Designing an antibody against a Pseudomonas DUF7661 protein

The target is a DUF7661 domain-containing protein from Pseudomonas, or possibly one domain of it. The site is a helix rich in acidic and hydrophobic side chains, together with a neighbouring loop.

Target sequence: MMIYDVFGKLLGVRKAGEHWQVFRVDTGEGKHSRMHEVVIPDFVTEGEIAAWLDDIYHESARGPHREVKRLQ

The starting binder is an antibody Fv, with heavy and light chains: VH: EVQLVESGGGLVKPGGSLRLSCAASGFTFSRHWMHWVRQTPEKRLEWVATIFSTGKGTYFPDSVKGRFTISRDNAKNSLYLQMNSLRAEDTAVYYCARDLRGPNGIYTRAMDVWGQGTTVTVSS VL: DIVMTQTPLSLSVTPGQPASISCKSSQRLRDYNGRYYLNWYLQKPGQSPQLLIYYASNRASGVPDRFSGSGSGTDFTLKISRVEAEDVGVYYCMQAWGRSLTFGGGTKVEIK

The two are predicted to dock like this:
Amino acid sequence: MMIYDVFGKLLGVRKAGEHWQVFRVDTGEGKHSRMHEVVIPDFVTEGEIAAWLDDIYHESARGPHREVKRLQ
Amino acid sequence: EVQLVESGGGLVKPGGSLRLSCAASGFTFSRHWMHWVRQTPEKRLEWVATIFSTGKGTYFPDSVKGRFTISRDNAKNSLYLQMNSLRAEDTAVYYCARDLRGPNGIYTRAMDVWGQGTTVTVSS
Amino acid sequence: DIVMTQTPLSLSVTPGQPASISCKSSQRLRDYNGRYYLNWYLQKPGQSPQLLIYYASNRASGVPDRFSGSGSGTDFTLKISRVEAEDVGVYYCMQAWGRSLTFGGGTKVEIK
């Protein structure tokens, strides 16, 4: 599962069949909860996910968190 | 009022370059995806480019990929299309268009506001 | 690319009568939430295109309720319950499912 730092929050993304699944990830505990409200379209490629998440959450950007980063 | 105004069209020879601009007003430009769509002399509509609200993501059809670049300056409420290596088939009226924000609060990939268009003619 | 096929190529309609325009896609346009990524635009003579319908059936702001969209899978329809003189122009469908956005070839609507 790919992990992104989205303006200070950890989101997980994995491909399930043809579709993307998004998860909220707890720091240091490995727990994942499905975020059904976040729908990454099928046309978005793996390399484009960070930019897509940045755009979706950009209004939540605060302080030193200026971009979305892929952590793994 | 919500308004988009294109400029920069003209006559250019094949292989040439042209830069189109789109001035936005009457809405929060930085919260919208933006598109370029062209209309050929045969009246076909062809999508040309999309850019995310932040400018960090862009999409193009294969017909212009590598030749065209889309960009935005959110501080100036401006959208741009840089067209290089122009061909006769790029002759069209070029529209900038605003993406309609959807129920998800982000985008729909439907275009709810269009400019008046600017004409690009590529001819020898 | 997803091919969009519109029929008919043109329509001549008596004012006050209904009109129906068909749009067929080469692929399904449905996401897993049941949303259909099919939009309709009208281009009136001498004007830029304007959005009529998004997500197959949602009227855009300011669009009269005589316009309705329907369909599923690959087959979509725009209906005008009673055509008025201001409805003349070329109607285009567009799919927003694929990586590329693609338009249908257009349907010209005229008053006879």

Numbering runs sequentially along each chain. All structures and binding changes here are computed predictions, not measurements. Each round makes replacements in the baseline, the best design so far.

Is predicted binding better after heavy Trp33→Leu / light Arg99→Phe? No, it's far worse. In the baseline, heavy Trp33 hydrogen-bonds to target Asp55, while light Arg99 forms a salt bridge with target Glu48 and holds target Phe43 by both ring and backbone. Neither new side chain can make those polar bonds, which may explain why no reliable pose emerges.

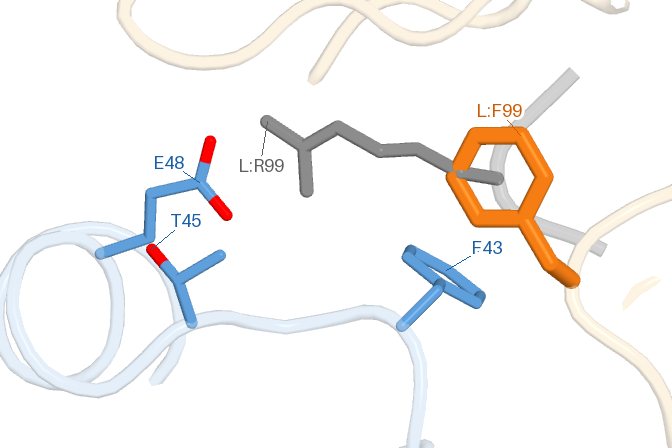
Light Arg99→Phe, with the old side chain gray, the new one orange, and target Phe43, Thr45 and Glu48 blue. Here and below, any dashes link polar atoms that lie close in one sampled model; the text counts only contacts that most of the models share.

Does light Asn33→Trp / light Arg99→Gln make the modelled binding tighter or looser? Much looser. Light Asn33 only grazes target Val39, and the variant cannot be placed with confidence. Glutamine lacks arginine's charge for target Glu48, though the bulky tryptophan could also be responsible.

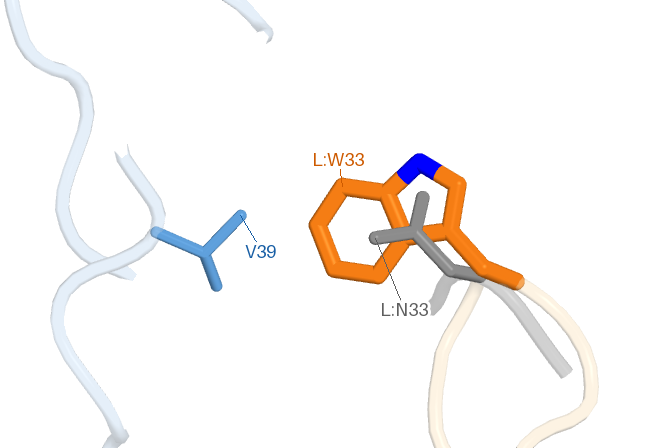
Light Asn33→Trp near target Val39, with the variant laid onto the baseline pose.

How would binding shift with heavy Arg31→Leu / heavy Lys56→His? It is predicted to weaken. Heavy Arg31's salt bridge with target Glu59 becomes simple packing, and heavy Lys56's with target Asp54 becomes a hydrogen bond. Heavy Arg101 takes over the pairing with Glu59, but removing positive charges beside an acidic helix still seems costly.

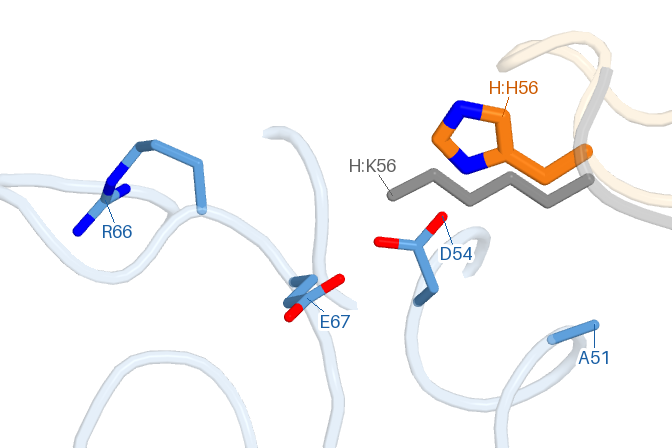
Heavy Lys56→His with target Ala51, Asp54, Arg66 and Glu67.

Is binding better after light Tyr32→Arg / light Arg99→Phe, or not? Not; the prediction is far worse. The replacements remove a ring resting on target His19 and the arginine paired with target Glu48. Without a trustworthy pose, the two effects are hard to separate.

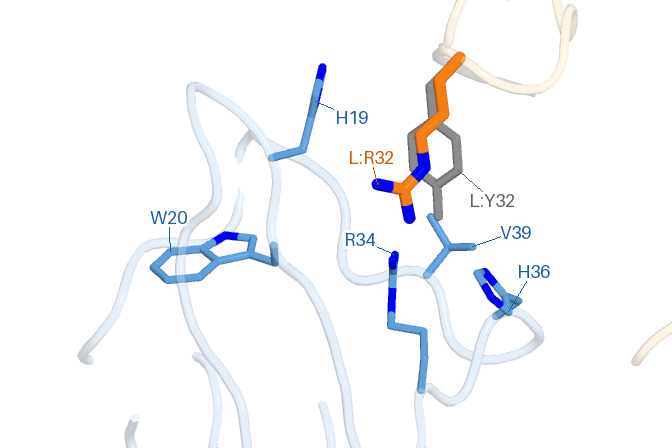
Light Tyr32→Arg overlaid on the baseline pose, near target His19, Arg34 and His36.

Does the heavy Thr54→His / heavy Tyr59→Met variant bind more tightly or more loosely? More tightly, by prediction. Histidine gives up threonine's hydrogen bonds to target Asp55 but stays against target His58. Methionine keeps tyrosine's contact with target Phe43 and lets go of target Glu48. Nearby, heavy Ser53 gains a hydrogen bond to Asp55 and heavy Lys56 settles against target Ala51, so their loop, CDR-H2, may fit better as a whole. Both replacements enter the baseline.

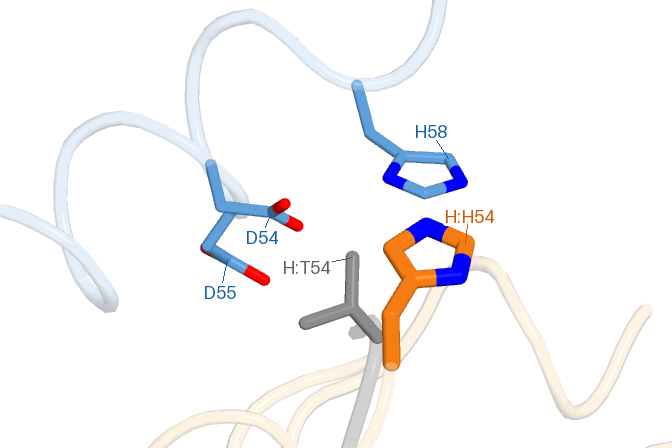
Heavy Thr54→His with target Asp54, Asp55 and His58.

What would heavy Thr58→Arg / heavy Met59→Asp do to binding? It is expected to weaken. Heavy Thr58 only brushes target Glu48, heavy Met59 leans on target Phe43, and neither successor holds a steady contact. Aspartate is plausibly a poor neighbour for both an aromatic ring and a glutamate.

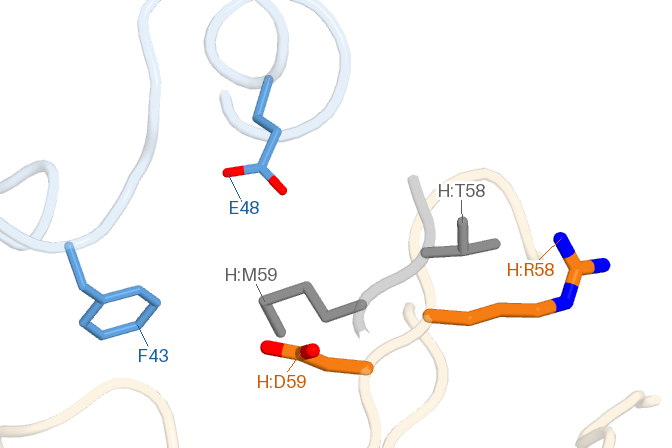
Heavy Thr58→Arg / heavy Met59→Asp with target Phe43 and Glu48.

Does predicted binding improve with heavy Ile106→Leu / heavy Tyr107→Phe? No, it's worse. Heavy Tyr107 lies against target Phe43, Trp52 and Ile56 and hydrogen-bonds to that tryptophan, whereas phenylalanine makes no lasting contact. Leucine trades isoleucine's packing on Ile56 for a glancing touch of target Val39. Both replacements look conservative, yet the hydroxyl or the branching may help position this loop, CDR-H3.

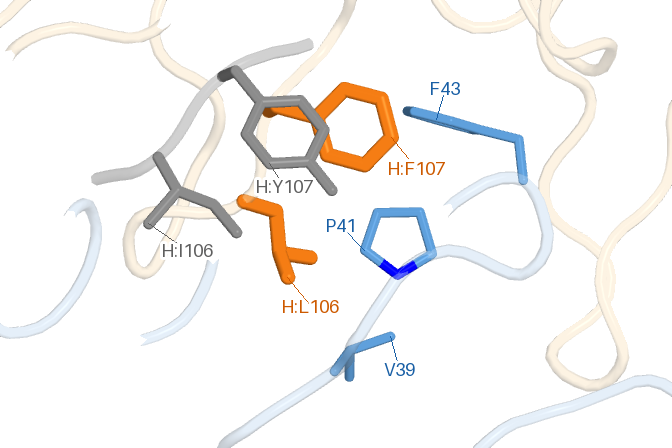
Heavy Ile106→Leu / heavy Tyr107→Phe near target Val39, Pro41 and Phe43, with the old binder laid onto the new pose.

Is the computed grip tighter or looser with heavy Tyr107→Leu / heavy Arg109→Lys? Far looser. Both original residues press on target Phe43, and the variant finds no convincing placement. Tyrosine's ring and arginine's guanidinium group offer flat faces, which may suit this aromatic patch better than leucine and lysine do.

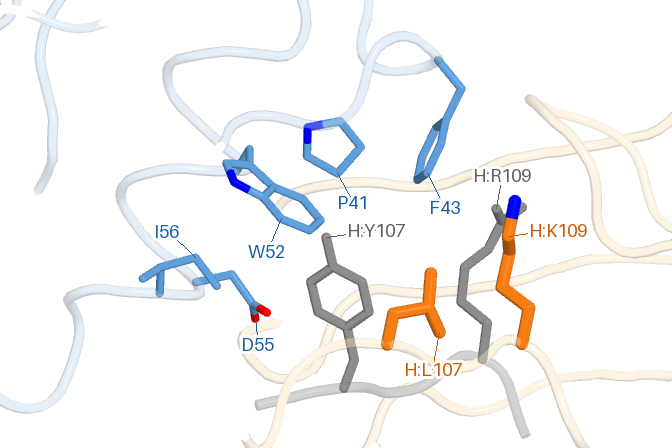
Heavy Tyr107→Leu / heavy Arg109→Lys with target Phe43, Trp52 and Ile56.

How would binding respond to heavy His54→Ser / light Arg99→Lys? It is predicted to weaken sharply. Serine exchanges packing on target His58 for hydrogen bonds to target Asp55. Lysine keeps arginine's charge but loses the salt bridge to target Glu48 and the bond to target Phe43's backbone. Arginine's longer, forked side chain may be what reaches both.

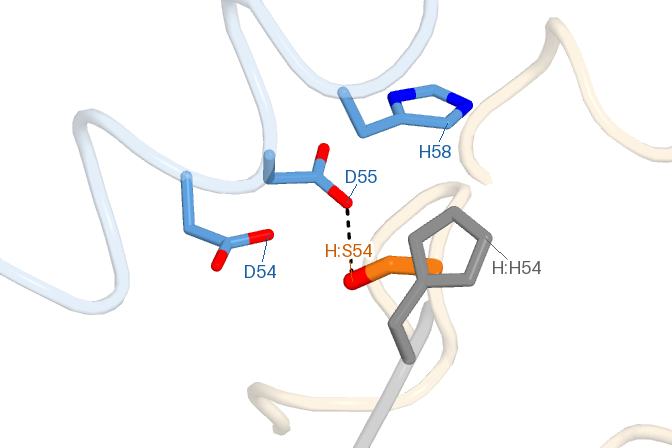
Heavy His54→Ser with target Asp54, Asp55 and His58.

Is modelled binding better after heavy His54→Gln / heavy Arg109→Leu? No, it's much worse. The baseline residues rest on target His58 and Phe43, respectively. Losing either contact could matter, but the variant's pose is too uncertain to say.

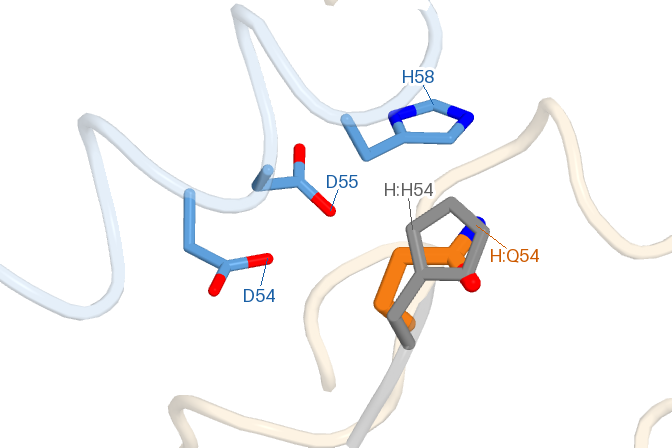
Heavy His54→Gln with target Asp54, Asp55 and His58.

Does heavy Ser53→Tyr / heavy Tyr107→Val tighten or loosen predicted binding? It loosens it greatly. The new tyrosine keeps serine's backbone bond to target Asp55 and packs against target Asp55 and Ile56. Valine, however, keeps none of heavy Tyr107's contacts, and heavy Ile106 comes away from Ile56. Extra backbone bonds from CDR-H2 to Asp55 apparently cannot make up for those losses.

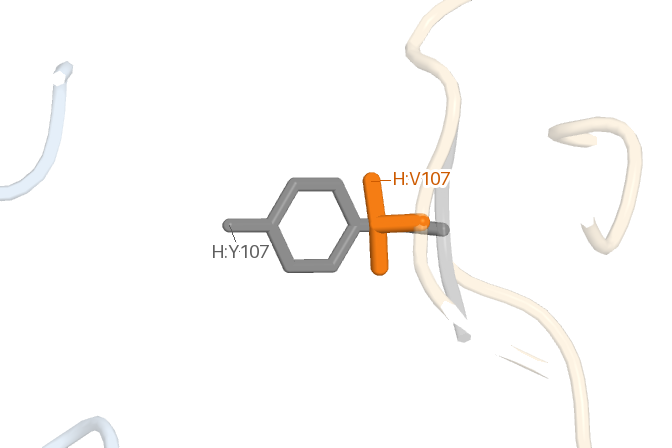
Heavy Tyr107→Val, with the old binder laid onto the new pose and no target residue close enough to draw.

Where would heavy His54→Leu / heavy Lys56→Tyr take binding? Steeply down, in the prediction. Leucine still touches target His58 and adds a backbone bond to target Asp55, while tyrosine still covers target Ala51 and Asp54. The visible loss is lysine's salt bridge to Asp54, suggesting that packing is no substitute for charge here.

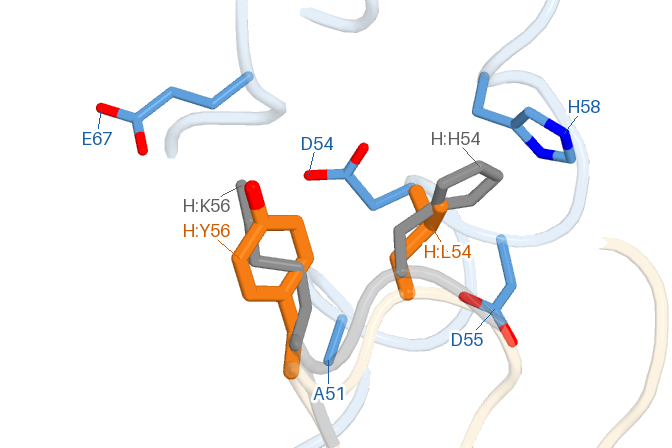
Heavy His54→Leu / heavy Lys56→Tyr with target Ala51, Asp54, Asp55 and His58.

Is binding better after light Tyr32→Arg / light Arg99→Lys, or not? Not; it is computed to be worse. Light Tyr32 has no steady partner in this baseline, and arginine there sits near target Arg34, where like charges may repel. Lysine keeps the salt bridge to target Glu48 this time, but misses the backbone of target Phe43.

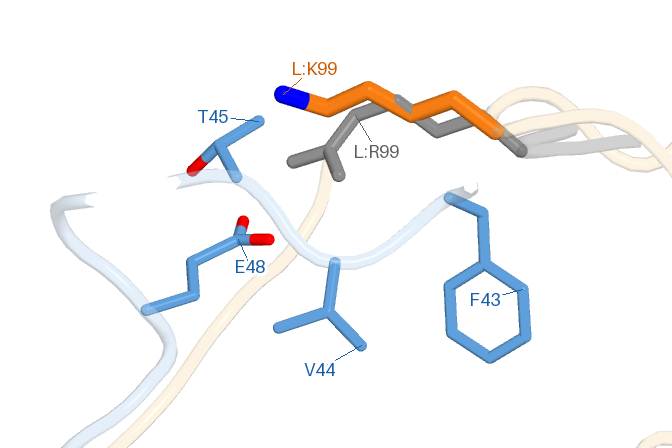
Light Arg99→Lys with target Phe43, Val44, Thr45 and Glu48.

Would heavy Arg109→Ser / light Tyr32→Ala hold the target more tightly or more loosely? Far more loosely, the prediction says. No dependable pose emerges. Heavy Arg109 lies against target Phe43 while light Tyr32 has no stable contact, so shortening the arginine is the likelier cause.

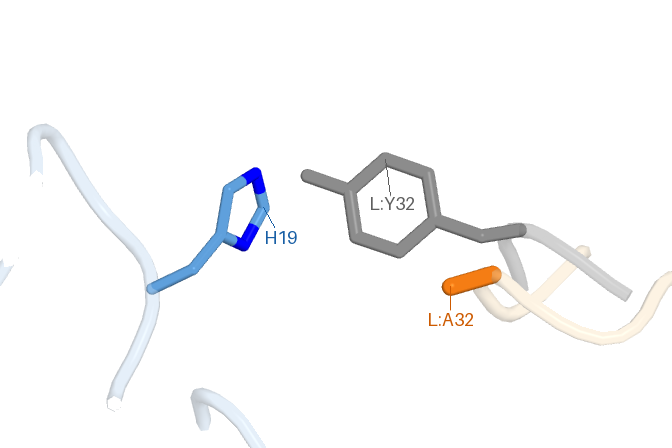
Light Tyr32→Ala near target His19, with the variant laid onto the baseline pose.

How would binding shift with heavy Lys56→Ala / light Arg99→Lys? It is expected to weaken greatly. Alanine barely reaches target Ala51, and the new lysine only skims target Phe43 and Thr45. The salt bridges to target Asp54 and Glu48 both vanish, probably costing the binder its hold on the helix's acidic side chains.

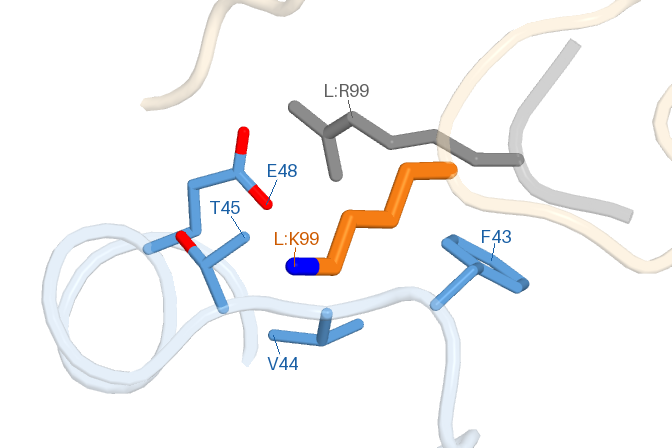
Light Arg99→Lys beside target Phe43, Val44, Thr45 and Glu48.

Is predicted binding better with heavy Phe52→Ile / heavy Gly57→Glu? No, it's far worse. Heavy Phe52 sits against target Ala51, Trp52 and Asp55, and heavy Gly57 just touches Ala51. The variant has no reliable placement. Isoleucine may cover too little of the helix, or glutamate may bring unwelcome bulk and negative charge.

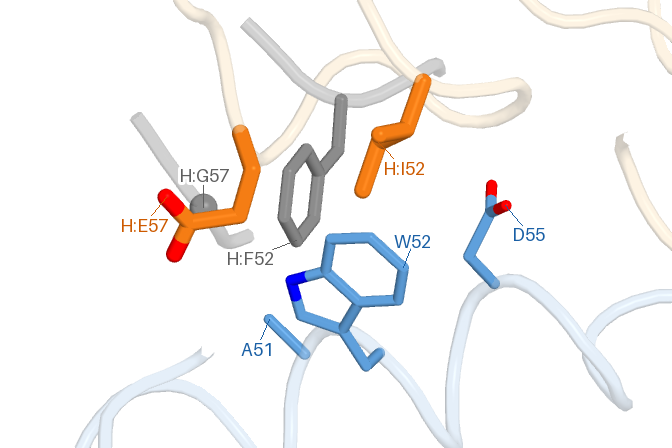
Heavy Phe52→Ile / heavy Gly57→Glu with target Ala51, Trp52 and Asp55.

Does the heavy Phe52→Trp / light Tyr32→Ser variant bind more tightly or more loosely? More tightly, as modelled. Tryptophan keeps phenylalanine's contacts and extends to target Val44, while light position 32 has no steady contact before or after. Heavy Gly55 and Lys56 gain backbone bonds to target Asp55, although heavy Trp33, Ser53 and Tyr107 each lose a hydrogen bond. The larger ring is a plausible cause, but it is not tested alone. Both replacements join the baseline.

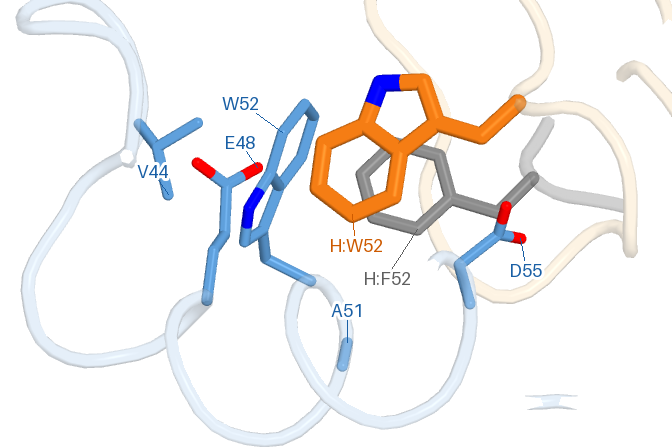
Heavy Phe52→Trp with target Val44, Glu48, Ala51, Trp52 and Asp55.

The best design overall carries heavy Phe52→Trp / heavy Thr54→His / heavy Tyr59→Met / light Tyr32→Ser. It is predicted to bind better than the starting antibody, with moderate confidence in its modelled interface.

Final sequences: VH: EVQLVESGGGLVKPGGSLRLSCAASGFTFSRHWMHWVRQTPEKRLEWVATIWSHGKGTMFPDSVKGRFTISRDNAKNSLYLQMNSLRAEDTAVYYCARDLRGPNGIYTRAMDVWGQGTTVTVSS VL: DIVMTQTPLSLSVTPGQPASISCKSSQRLRDSNGRYYLNWYLQKPGQSPQLLIYYASNRASGVPDRFSGSGSGTDFTLKISRVEAEDVGVYYCMQAWGRSLTFGGGTKVEIK

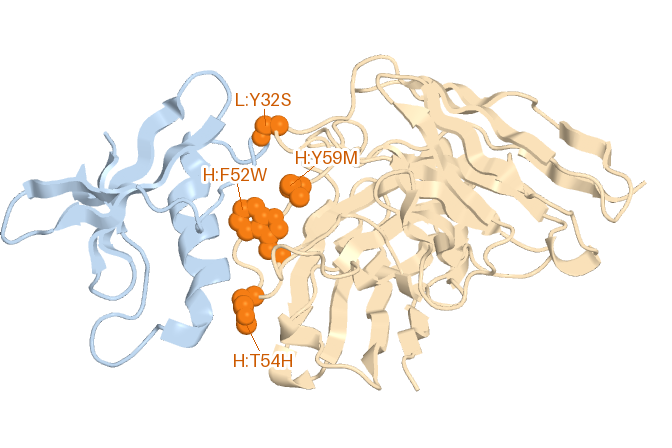
The final complex, with the target pale blue, the binder pale orange and the side chains that differ from the start as orange spheres.

What does this target want from a binder? Replacements come in pairs throughout, so lessons about single positions are inferences. Along the target helix, the predictions favor a large aromatic at heavy 52, a lysine at heavy 56 to pair with target Asp54, and a CDR-H2 backbone that hydrogen-bonds to target Asp55. They also favor histidine at heavy 54 together with methionine at heavy 59, against target His58 and Phe43 respectively.

Around target Phe43 and Trp52, the predictions favor keeping heavy Ile106, Tyr107 and Arg109, along with light Arg99, which links Phe43's backbone to target Glu48. Light 32 can be small. They argue against giving up the salt bridges to target Asp54 and Glu48, adding acidic residues to CDR-H2, or assuming that lysine can stand in for arginine, or phenylalanine for tyrosine, at the heart of the interface.